User: A loop tyrosine stands out at this site on dCTP deaminase from an unclassified Candidatus Altiarchaeales organism, with lysines and arginines nearby. I want to follow mutations in a 73-residue minibinder against it.

The target, possibly one domain of the enzyme: MIVSGRELVKFVENLIYEKRQVKGYEIDLTLRDIYEMEGKGSLDFGGSEYMASDRSRIEPVKRSEEGYGWWYLKPKTYLITLNETVKKGFIYFISPHPRLLRAGATHPTLVTMDWNPDYVLPLDVSEMGLNLKENARVSKLFALRIQI

The starting binder: GLKETKRIALKIKKIADDYIQAHGKNNDDEQDPPAVKAAFNLYFIIMRFVKSGTKEDLKSVVYNIGKFLEEAQ

Here is the predicted structure of the unmutated complex.
Amino acid sequence: MIVSGRELVKFVENLIYEKRQVKGYEIDLTLRDIYEMEGKGSLDFGGSEYMASDRSRIEPVKRSEEGYGWWYLKPKTYLITLNETVKKGFIYFISPHPRLLRAGATHPTLVTMDWNPDYVLPLDVSEMGLNLKENARVSKLFALRIQI
Amino acid sequence: GLKETKRIALKIKKIADDYIQAHGKNNDDEQDPPAVKAAFNLYFIIMRFVKSGTKEDLKSVVYNIGKFLEEAQ
């Protein structure tokens, strides 16, 4: 059974603007930071040769009068983080926001038991590039209740 | 002082919030009117100022108050 947004919101912290983010059966999640990958990663079976790709935070460009930051992204894969914390309670899906897809970027749909602002998502930007504002609603969260 | 300025900013944030609720398009297929866009900008910059307390963020709050008032006419 899909979990209603009214129930789901009880498991989500750090919402930017709840009344716009909470929908009937899902919650919009918002962009926190964007990182550029700096180096090659590695992966093995046992984990002793695992190496995450190094990354550096991209500072958003602020318009001095407005004070709001924008990222002007090139066609490549970035890492992003989200503002919200999602507490354990359900099986969660974090999918690209439809507006993100229509703007020319995507990220994988993740299946997870929780989420927090330290977790990263890869963001694939199309050949046209992408402009993202601080706190852009880039993902959607929905949950399934599993009963046996 | 700074504490008093933050308290005033939070009252203005509520005004922006009320405007968004009254005039916003809670529909992903529609765009918000310019005044609602300005109200969101004001709301979010006030949240940042309340956390940071910086003079730079306060200047941005003042700018966004003016922008919101201009658009909401």

Reply: That tyrosine is the target's Tyr17, and it faces the binder's first two helices. All structures and binding effects here come from computational prediction, not from experiments. Each mutant is compared with the template, the best design so far.

User: Binder Asn64, in helix 3, hydrogen-bonds to the backbone of target Glu66. Does Asn64 to Tyr make the binder stickier?

Reply: No, it is predicted to be less sticky. The tyrosine rests against Glu66 without that bond, and binder Asn41 and Tyr63 lose their contacts with the same glutamate. A small amide probably suits this loop better than a bulky ring.

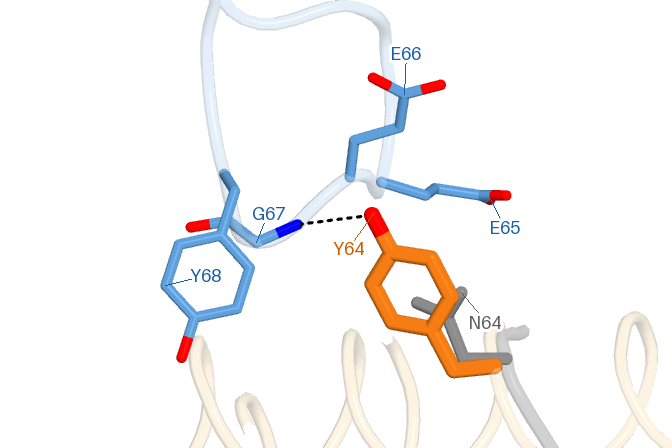
Asn64 to Tyr beside target Glu65 through Tyr68, with the old side chain gray, the new one orange and target residues blue. Only one of the repeated predictions is pictured each time, with dashes for its possible hydrogen bonds; the text goes by what most predictions agree on, which may be fewer bonds.

User: Binder Gln21, in helix 1, touches and hydrogen-bonds to target Lys19. Could Gln21 to Glu boost binding?

Reply: No, predicted binding stays about level. The glutamate forms a salt bridge with Lys19, but pairing charges means giving up some of their contact with water, which may cancel the gain.

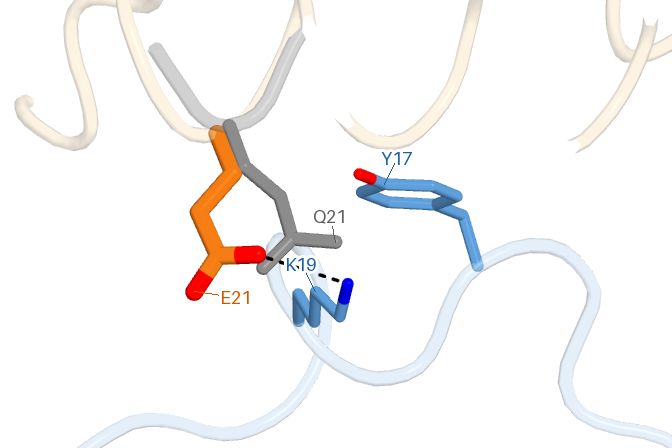
Gln21 to Glu, with target Tyr17 and Lys19.

User: Asn26, in a binder loop, hydrogen-bonds to target Lys23. With Asn26 to Asp, should we expect improvement?

Reply: No, expect no meaningful change. The aspartate forms salt bridges with target Arg20 and Lys23, while binder Asp28 loses its own with Lys23. The acids may simply be trading a partner.

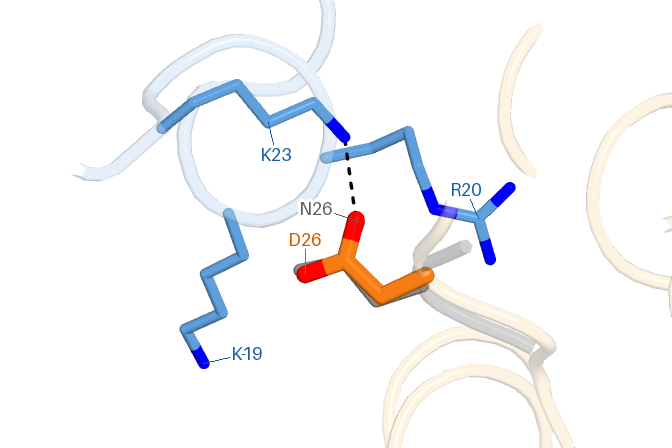
Asn26 to Asp, with target Lys19, Arg20 and Lys23.

User: Binder Phe44, in helix 2, lies against target Ile16, Tyr17 and Tyr68. Consider Phe44 to Ala. Does it raise, lower or preserve binding?

Reply: It lowers predicted binding. Alanine reaches only Tyr68, and binder Asn41 and Arg48 lose links to target Lys133 and Glu134. A methyl group is probably too short to cover this hydrophobic patch.

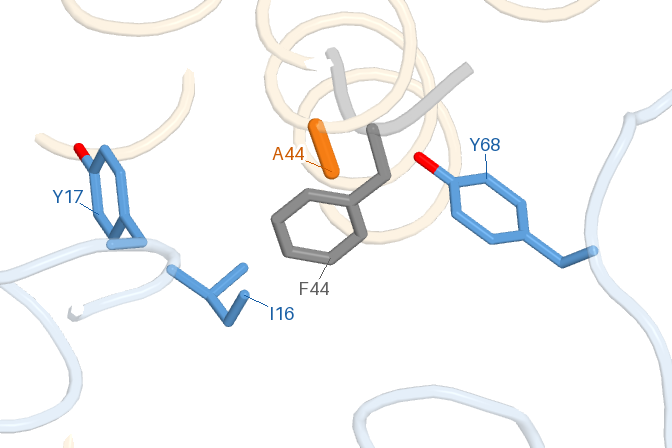
Phe44 to Ala, with target Ile16, Tyr17 and Tyr68.

User: Binder Ile20, in helix 1, sits against target Tyr17. Does Ile20 to Met give a stickier binder?

Reply: No, it is modelled as about equally sticky. Methionine also meets Tyr17, so its extra reach apparently adds little here.

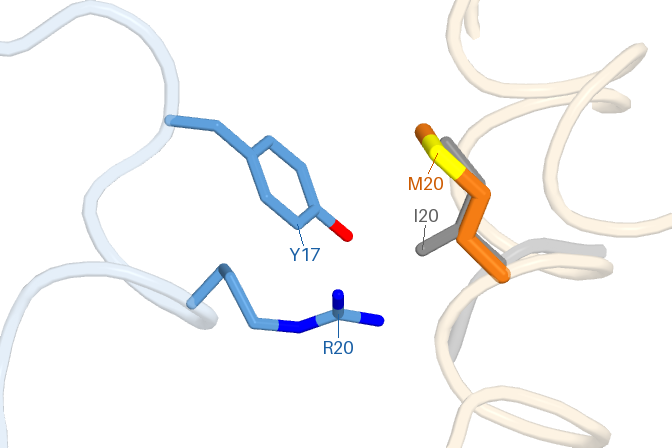
Ile20 to Met, with target Tyr17 and Arg20.

User: Binder Asp17, in helix 1, touches and hydrogen-bonds to target Tyr17, while binder Tyr63, in helix 3, leans on target Glu65 and Glu66. Could Asp17 to Glu together with Tyr63 to Phe boost binding?

Reply: No, the pair is predicted to reduce it. Phe63 keeps both neighbors, but Glu17 touches the target tyrosine without the hydrogen bond, and binder Phe44 slips off target Tyr17 and Tyr68. The longer acid may be badly placed, though either mutation could be responsible.

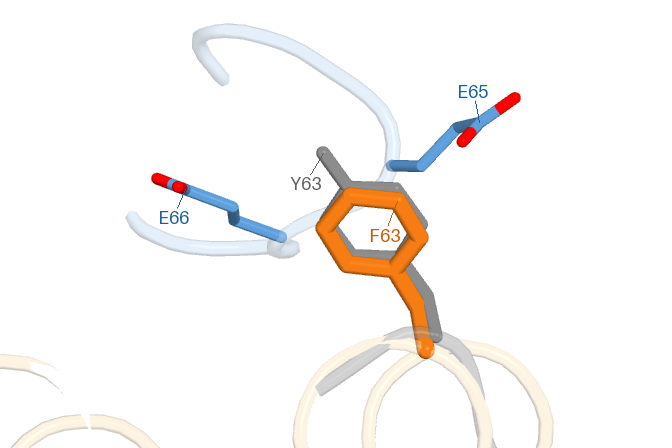
Tyr63 to Phe, with target Glu65 and Glu66.

User: Binder Phe40, in helix 2, contacts target Tyr17 and Arg20. If we introduce Phe40 to Trp, should the binder improve?

Reply: No, expect a steep decline. The prediction finds no reliable arrangement for the complex, so there are no new contacts to interpret. The larger ring system may not fit.

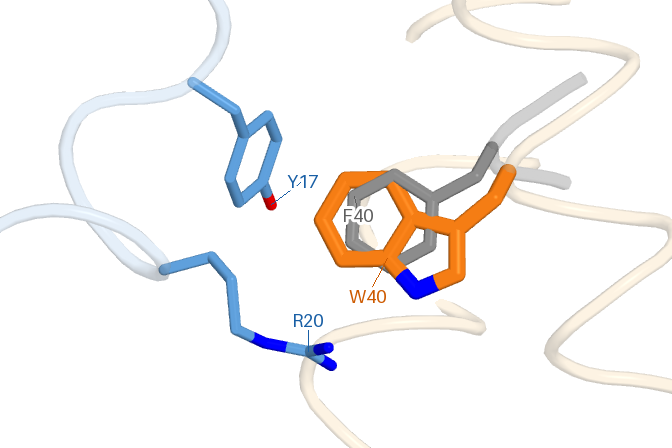
Phe40 to Trp, with target Tyr17 and Arg20.

User: Consider Phe40 to Ile, replacing that same ring beside target Tyr17 and Arg20. Which way does binding go?

Reply: Predicted binding rises, and this mutant becomes the template. Isoleucine only grazes Arg20, but binder Ile20 now rests on that arginine, and binder Asp17 gains a salt bridge with target Lys19. Some polar contacts are lost elsewhere. Less bulk at position 40 may let helix 1 settle against the target, which also fits the tryptophan result.

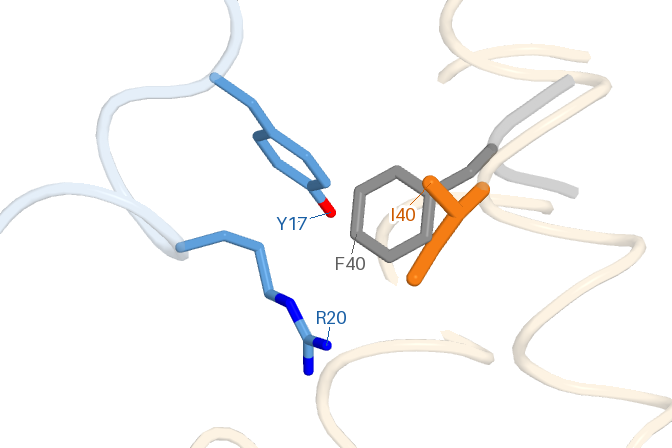
Phe40 to Ile, with target Tyr17 and Arg20.

User: In this template, binder Phe44 touches target Ile16 and Tyr17. Does Phe44 to Met make it stickier?

Reply: Yes, it is predicted to be stickier, and Met44 joins Ile40 in the template. Methionine lies against target Ile16 and Tyr68, and the backbones of binder Met44 and Ile45 both hydrogen-bond to Tyr68. Binder Asn41 and Ser60 also engage target Glu66 and Glu65. A flexible chain probably supplies the reach alanine lacks while letting this loop sit more snugly than a rigid ring does.

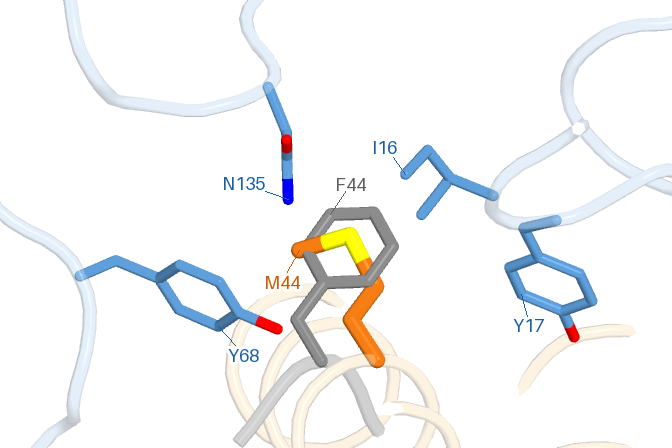
Phe44 to Met, with target Ile16, Tyr17, Tyr68 and Asn135.

User: Binder Gln21 now only brushes target Tyr17 and Lys19. Could Gln21 to Glu boost binding in this setting?

Reply: No, computed binding again stays about level. The salt bridge with Lys19 forms as before. Binder Asp17 already pairs with that lysine, so another acid may have little to add.

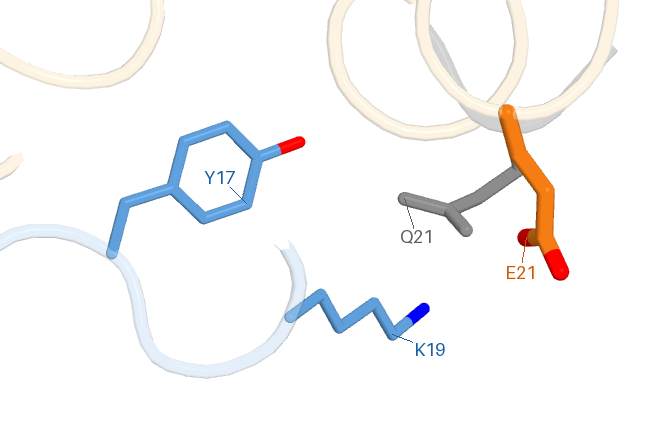
Gln21 to Glu in the Ile40 and Met44 template, with target Tyr17 and Lys19.

User: Binder Ile12, in helix 1, has no consistent contact with the target. Should we expect Ile12 to Val to help?

Reply: No, expect essentially the same binding. Valine also stays clear of the target, and the helix seems to tolerate the slightly smaller side chain.

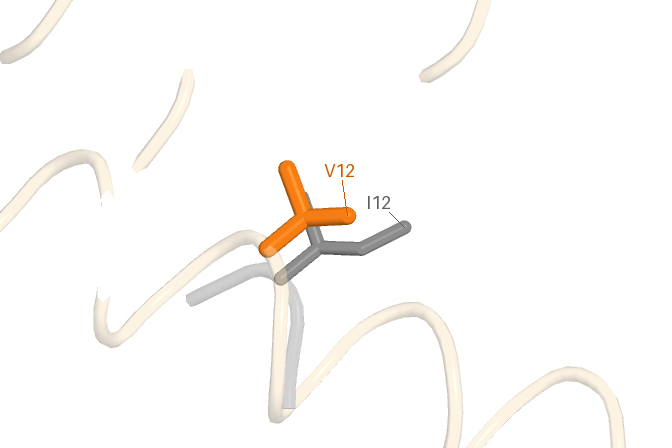
Ile12 to Val, with no target residue close enough to be drawn.

User: Asp29, in the binder's acidic loop, forms a salt bridge with target Arg102. Consider Asp29 to Glu. Does it raise, lower or preserve binding?

Reply: It lowers binding in the prediction. The glutamate leaves Arg102 for target Arg20, Lys23 and Arg137. Meanwhile binder Asp28 loses Lys23, and binder Asn27 loses its backbone hydrogen bond to target Arg99. The longer side chain seems to rearrange the loop, and the new salt bridges do not compensate.

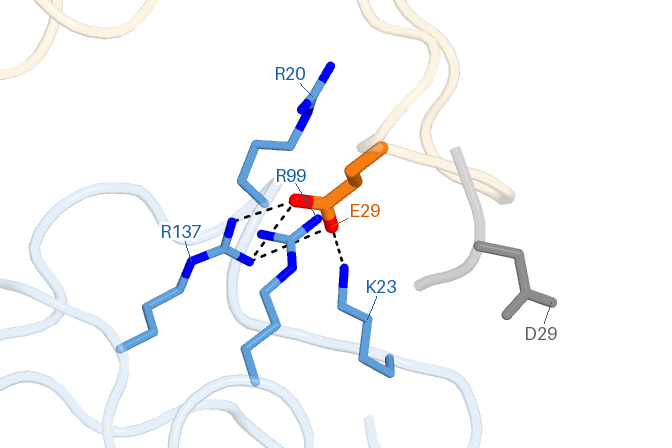
Asp29 to Glu, with the old binder laid onto the new pose and target Arg20, Lys23, Arg99 and Arg137 drawn.

User: Binder Ile20 rests on target Tyr17 and Arg20, and binder Asp29 pairs with target Arg102. Does Ile20 to Leu plus Asp29 to Leu make the binder stickier?

Reply: No, it is predicted to be far less sticky. Leu20 keeps only Tyr17, Leu29 scarcely reaches target Pro98 and Arg102, and binder Asp28 loses its backbone bond to Arg102. Removing an acid from such a basic patch is a plausible cause, but the two effects cannot be separated.

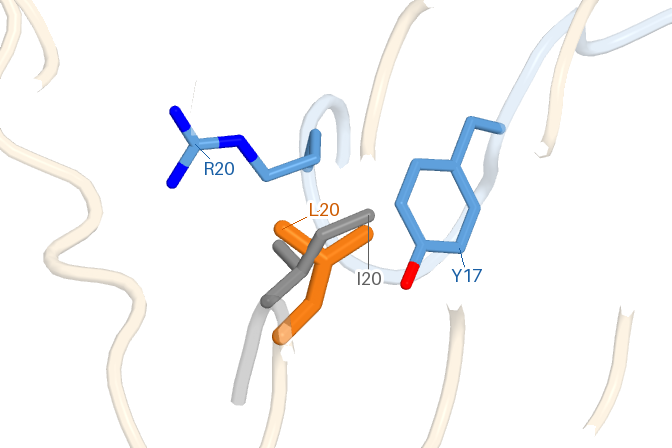
Ile20 to Leu, with target Tyr17 and Arg20.

User: Binder Asp17 hydrogen-bonds to target Tyr17 and forms a salt bridge with target Lys19. Could Asp17 to Gly boost binding?

Reply: No, predicted binding falls sharply. Glycine makes a backbone hydrogen bond to Tyr17 but offers Lys19 nothing, and binder Met44 loses its backbone bond to target Tyr68. The short acid probably helps position helix 1, and glycine may also loosen the helix itself.

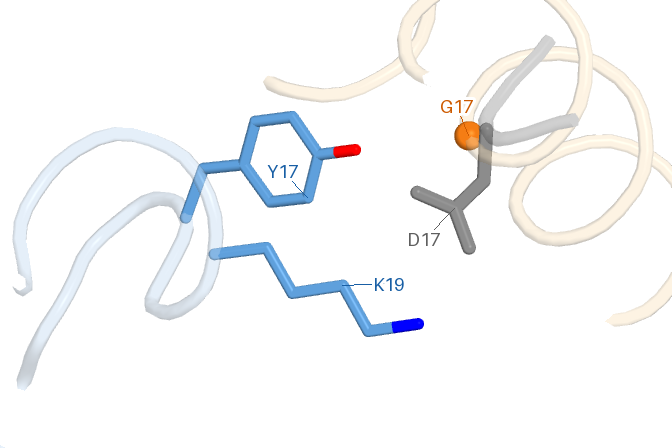
Asp17 to Gly, with target Tyr17 and Lys19.

User: Binder Ile20 touches target Tyr17 and Arg20, while Thr54, in a binder loop, makes no lasting target contact. If we introduce Ile20 to Val and Thr54 to Ser, should we expect improvement?

Reply: Yes, improvement is expected, and both enter the template. Val20 keeps the same partners, and Ser54 stays off the interface. Binder Asp17 now nestles against target Tyr17, and binder Gln21 against target Lys19. Valine might let helix 1 approach more closely, but neither mutation appears alone, so the credit belongs to the pair.

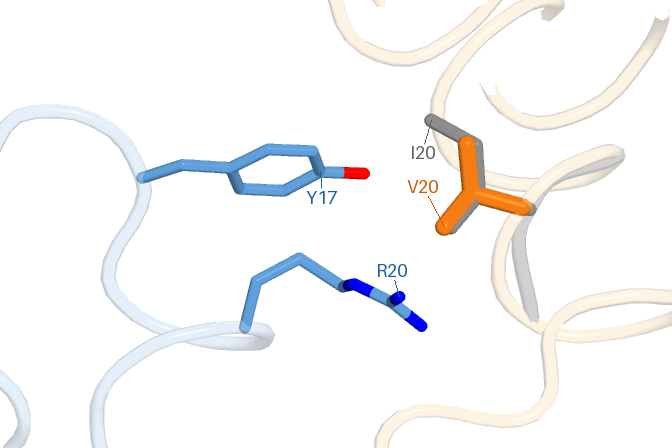
Ile20 to Val, with target Tyr17 and Arg20.

User: Binder Val20 contacts target Tyr17 and Arg20, and binder Met44 contacts target Ile16 and Tyr68. Consider Val20 to Ile with Met44 to Phe. What happens to binding?

Reply: Predicted binding drops a long way. Ile20 retains valine's partners, but Phe44 turns from Tyr68 to Tyr17, giving up its backbone bond, and binder Ile40 loses contact with Tyr17. This agrees with the earlier preference for methionine, though position 20 may contribute too.

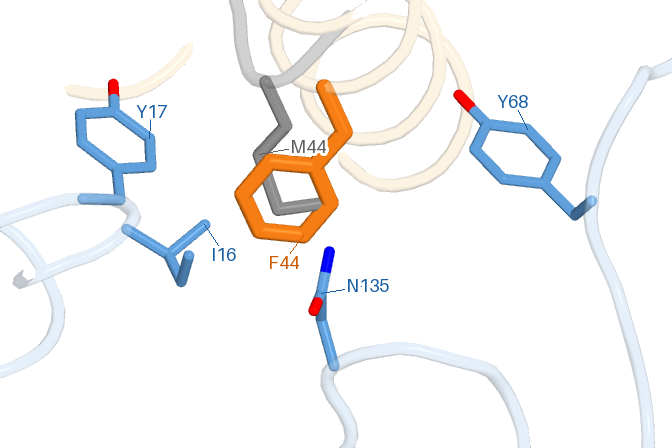
Met44 to Phe, with target Ile16, Tyr17, Tyr68 and Asn135.

User: Binder Tyr43, in helix 2, lies against target Tyr17. Does Tyr43 to Phe make the binder stickier?

Reply: No, it is modelled as much less sticky. The ring still meets Tyr17, but binder Asp17 loses its salt bridge with target Lys19, and binder Val20 and Asn26 come away from target Arg20. The hydroxyl seems to matter, yet it has no apparent hydrogen bond to the target, so the contacts do not fully explain the drop.

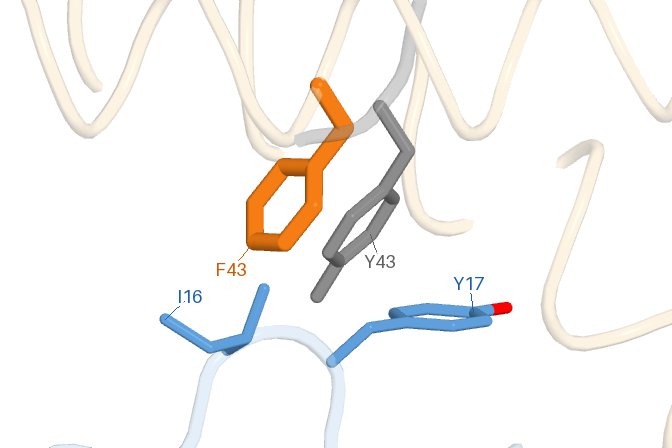
Tyr43 to Phe, with target Ile16 and Tyr17.

User: Could Tyr43 to Gly, removing that same ring from beside target Tyr17, boost binding?

Reply: No, it is predicted to weaken binding greatly. Glycine hardly reaches Tyr17, and binder Asp17 and Gln21 lose contacts with target Lys19. Taken with the phenylalanine result, this suggests the whole tyrosine is needed, although glycine could also destabilize helix 2.

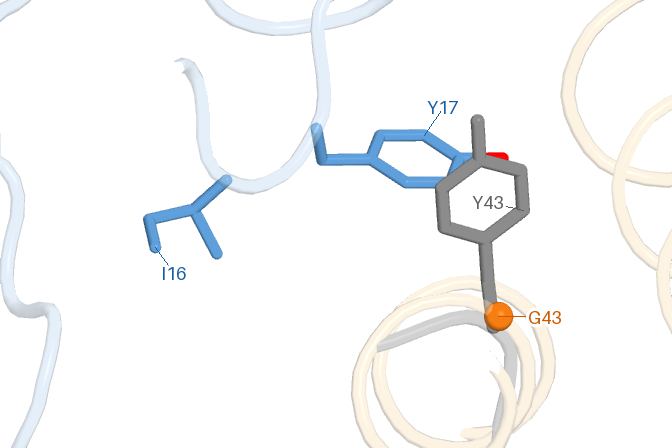
Tyr43 to Gly, with target Ile16 and Tyr17.

User: Which design is best overall?

Reply: The template carrying Ile20 to Val, Phe40 to Ile, Phe44 to Met and Thr54 to Ser. It is predicted to bind far better than the starting design, and its interface is modelled with confidence.

Its sequence: GLKETKRIALKIKKIADDYVQAHGKNNDDEQDPPAVKAAINLYMIIMRFVKSGSKEDLKSVVYNIGKFLEEAQ

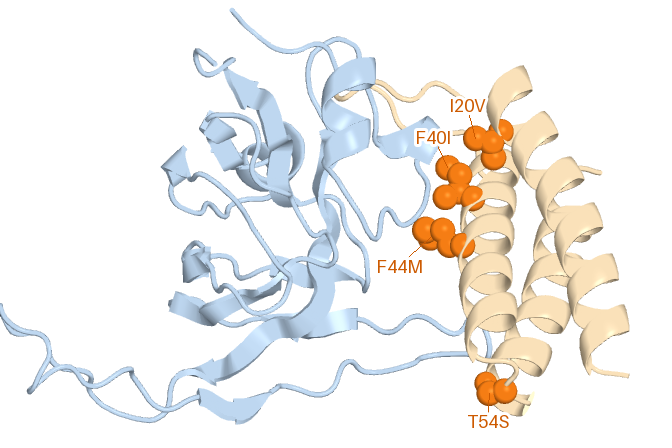
The whole final complex, with the target pale blue, the binder pale orange and the side chains that differ from the start as orange spheres.

User: What does this target want from a binder?

Reply: The predictions favor surrounding target Tyr17 with binder Asp17, Val20, Ile40 and Tyr43. That means a short acid at 17 that also reaches target Lys19, a modest aliphatic side chain at 40 and a full tyrosine at 43. Valine at 20 is supported only together with Ser54. Position 44 favors flexible methionine against target Ile16 and Tyr68, and position 64 a small amide bonding to the backbone of target Glu66.

The target's basic patch suits an acidic binder loop, with Asp28 toward Lys23 and Lys140, Asp29 toward Arg102 and Asp32 toward Arg20. Of these, only position 29 is varied, and it favors aspartate. Extra acids at binder positions 21 and 26 bring no predicted gain.

The changes to avoid are aromatic rings at binder positions 40, 44 and 64, glycine at 17 or 43, phenylalanine at 43, alanine at 44 and a longer acid at 29. Overall, the predictions favor side chains that fit closely over added bulk or added salt bridges.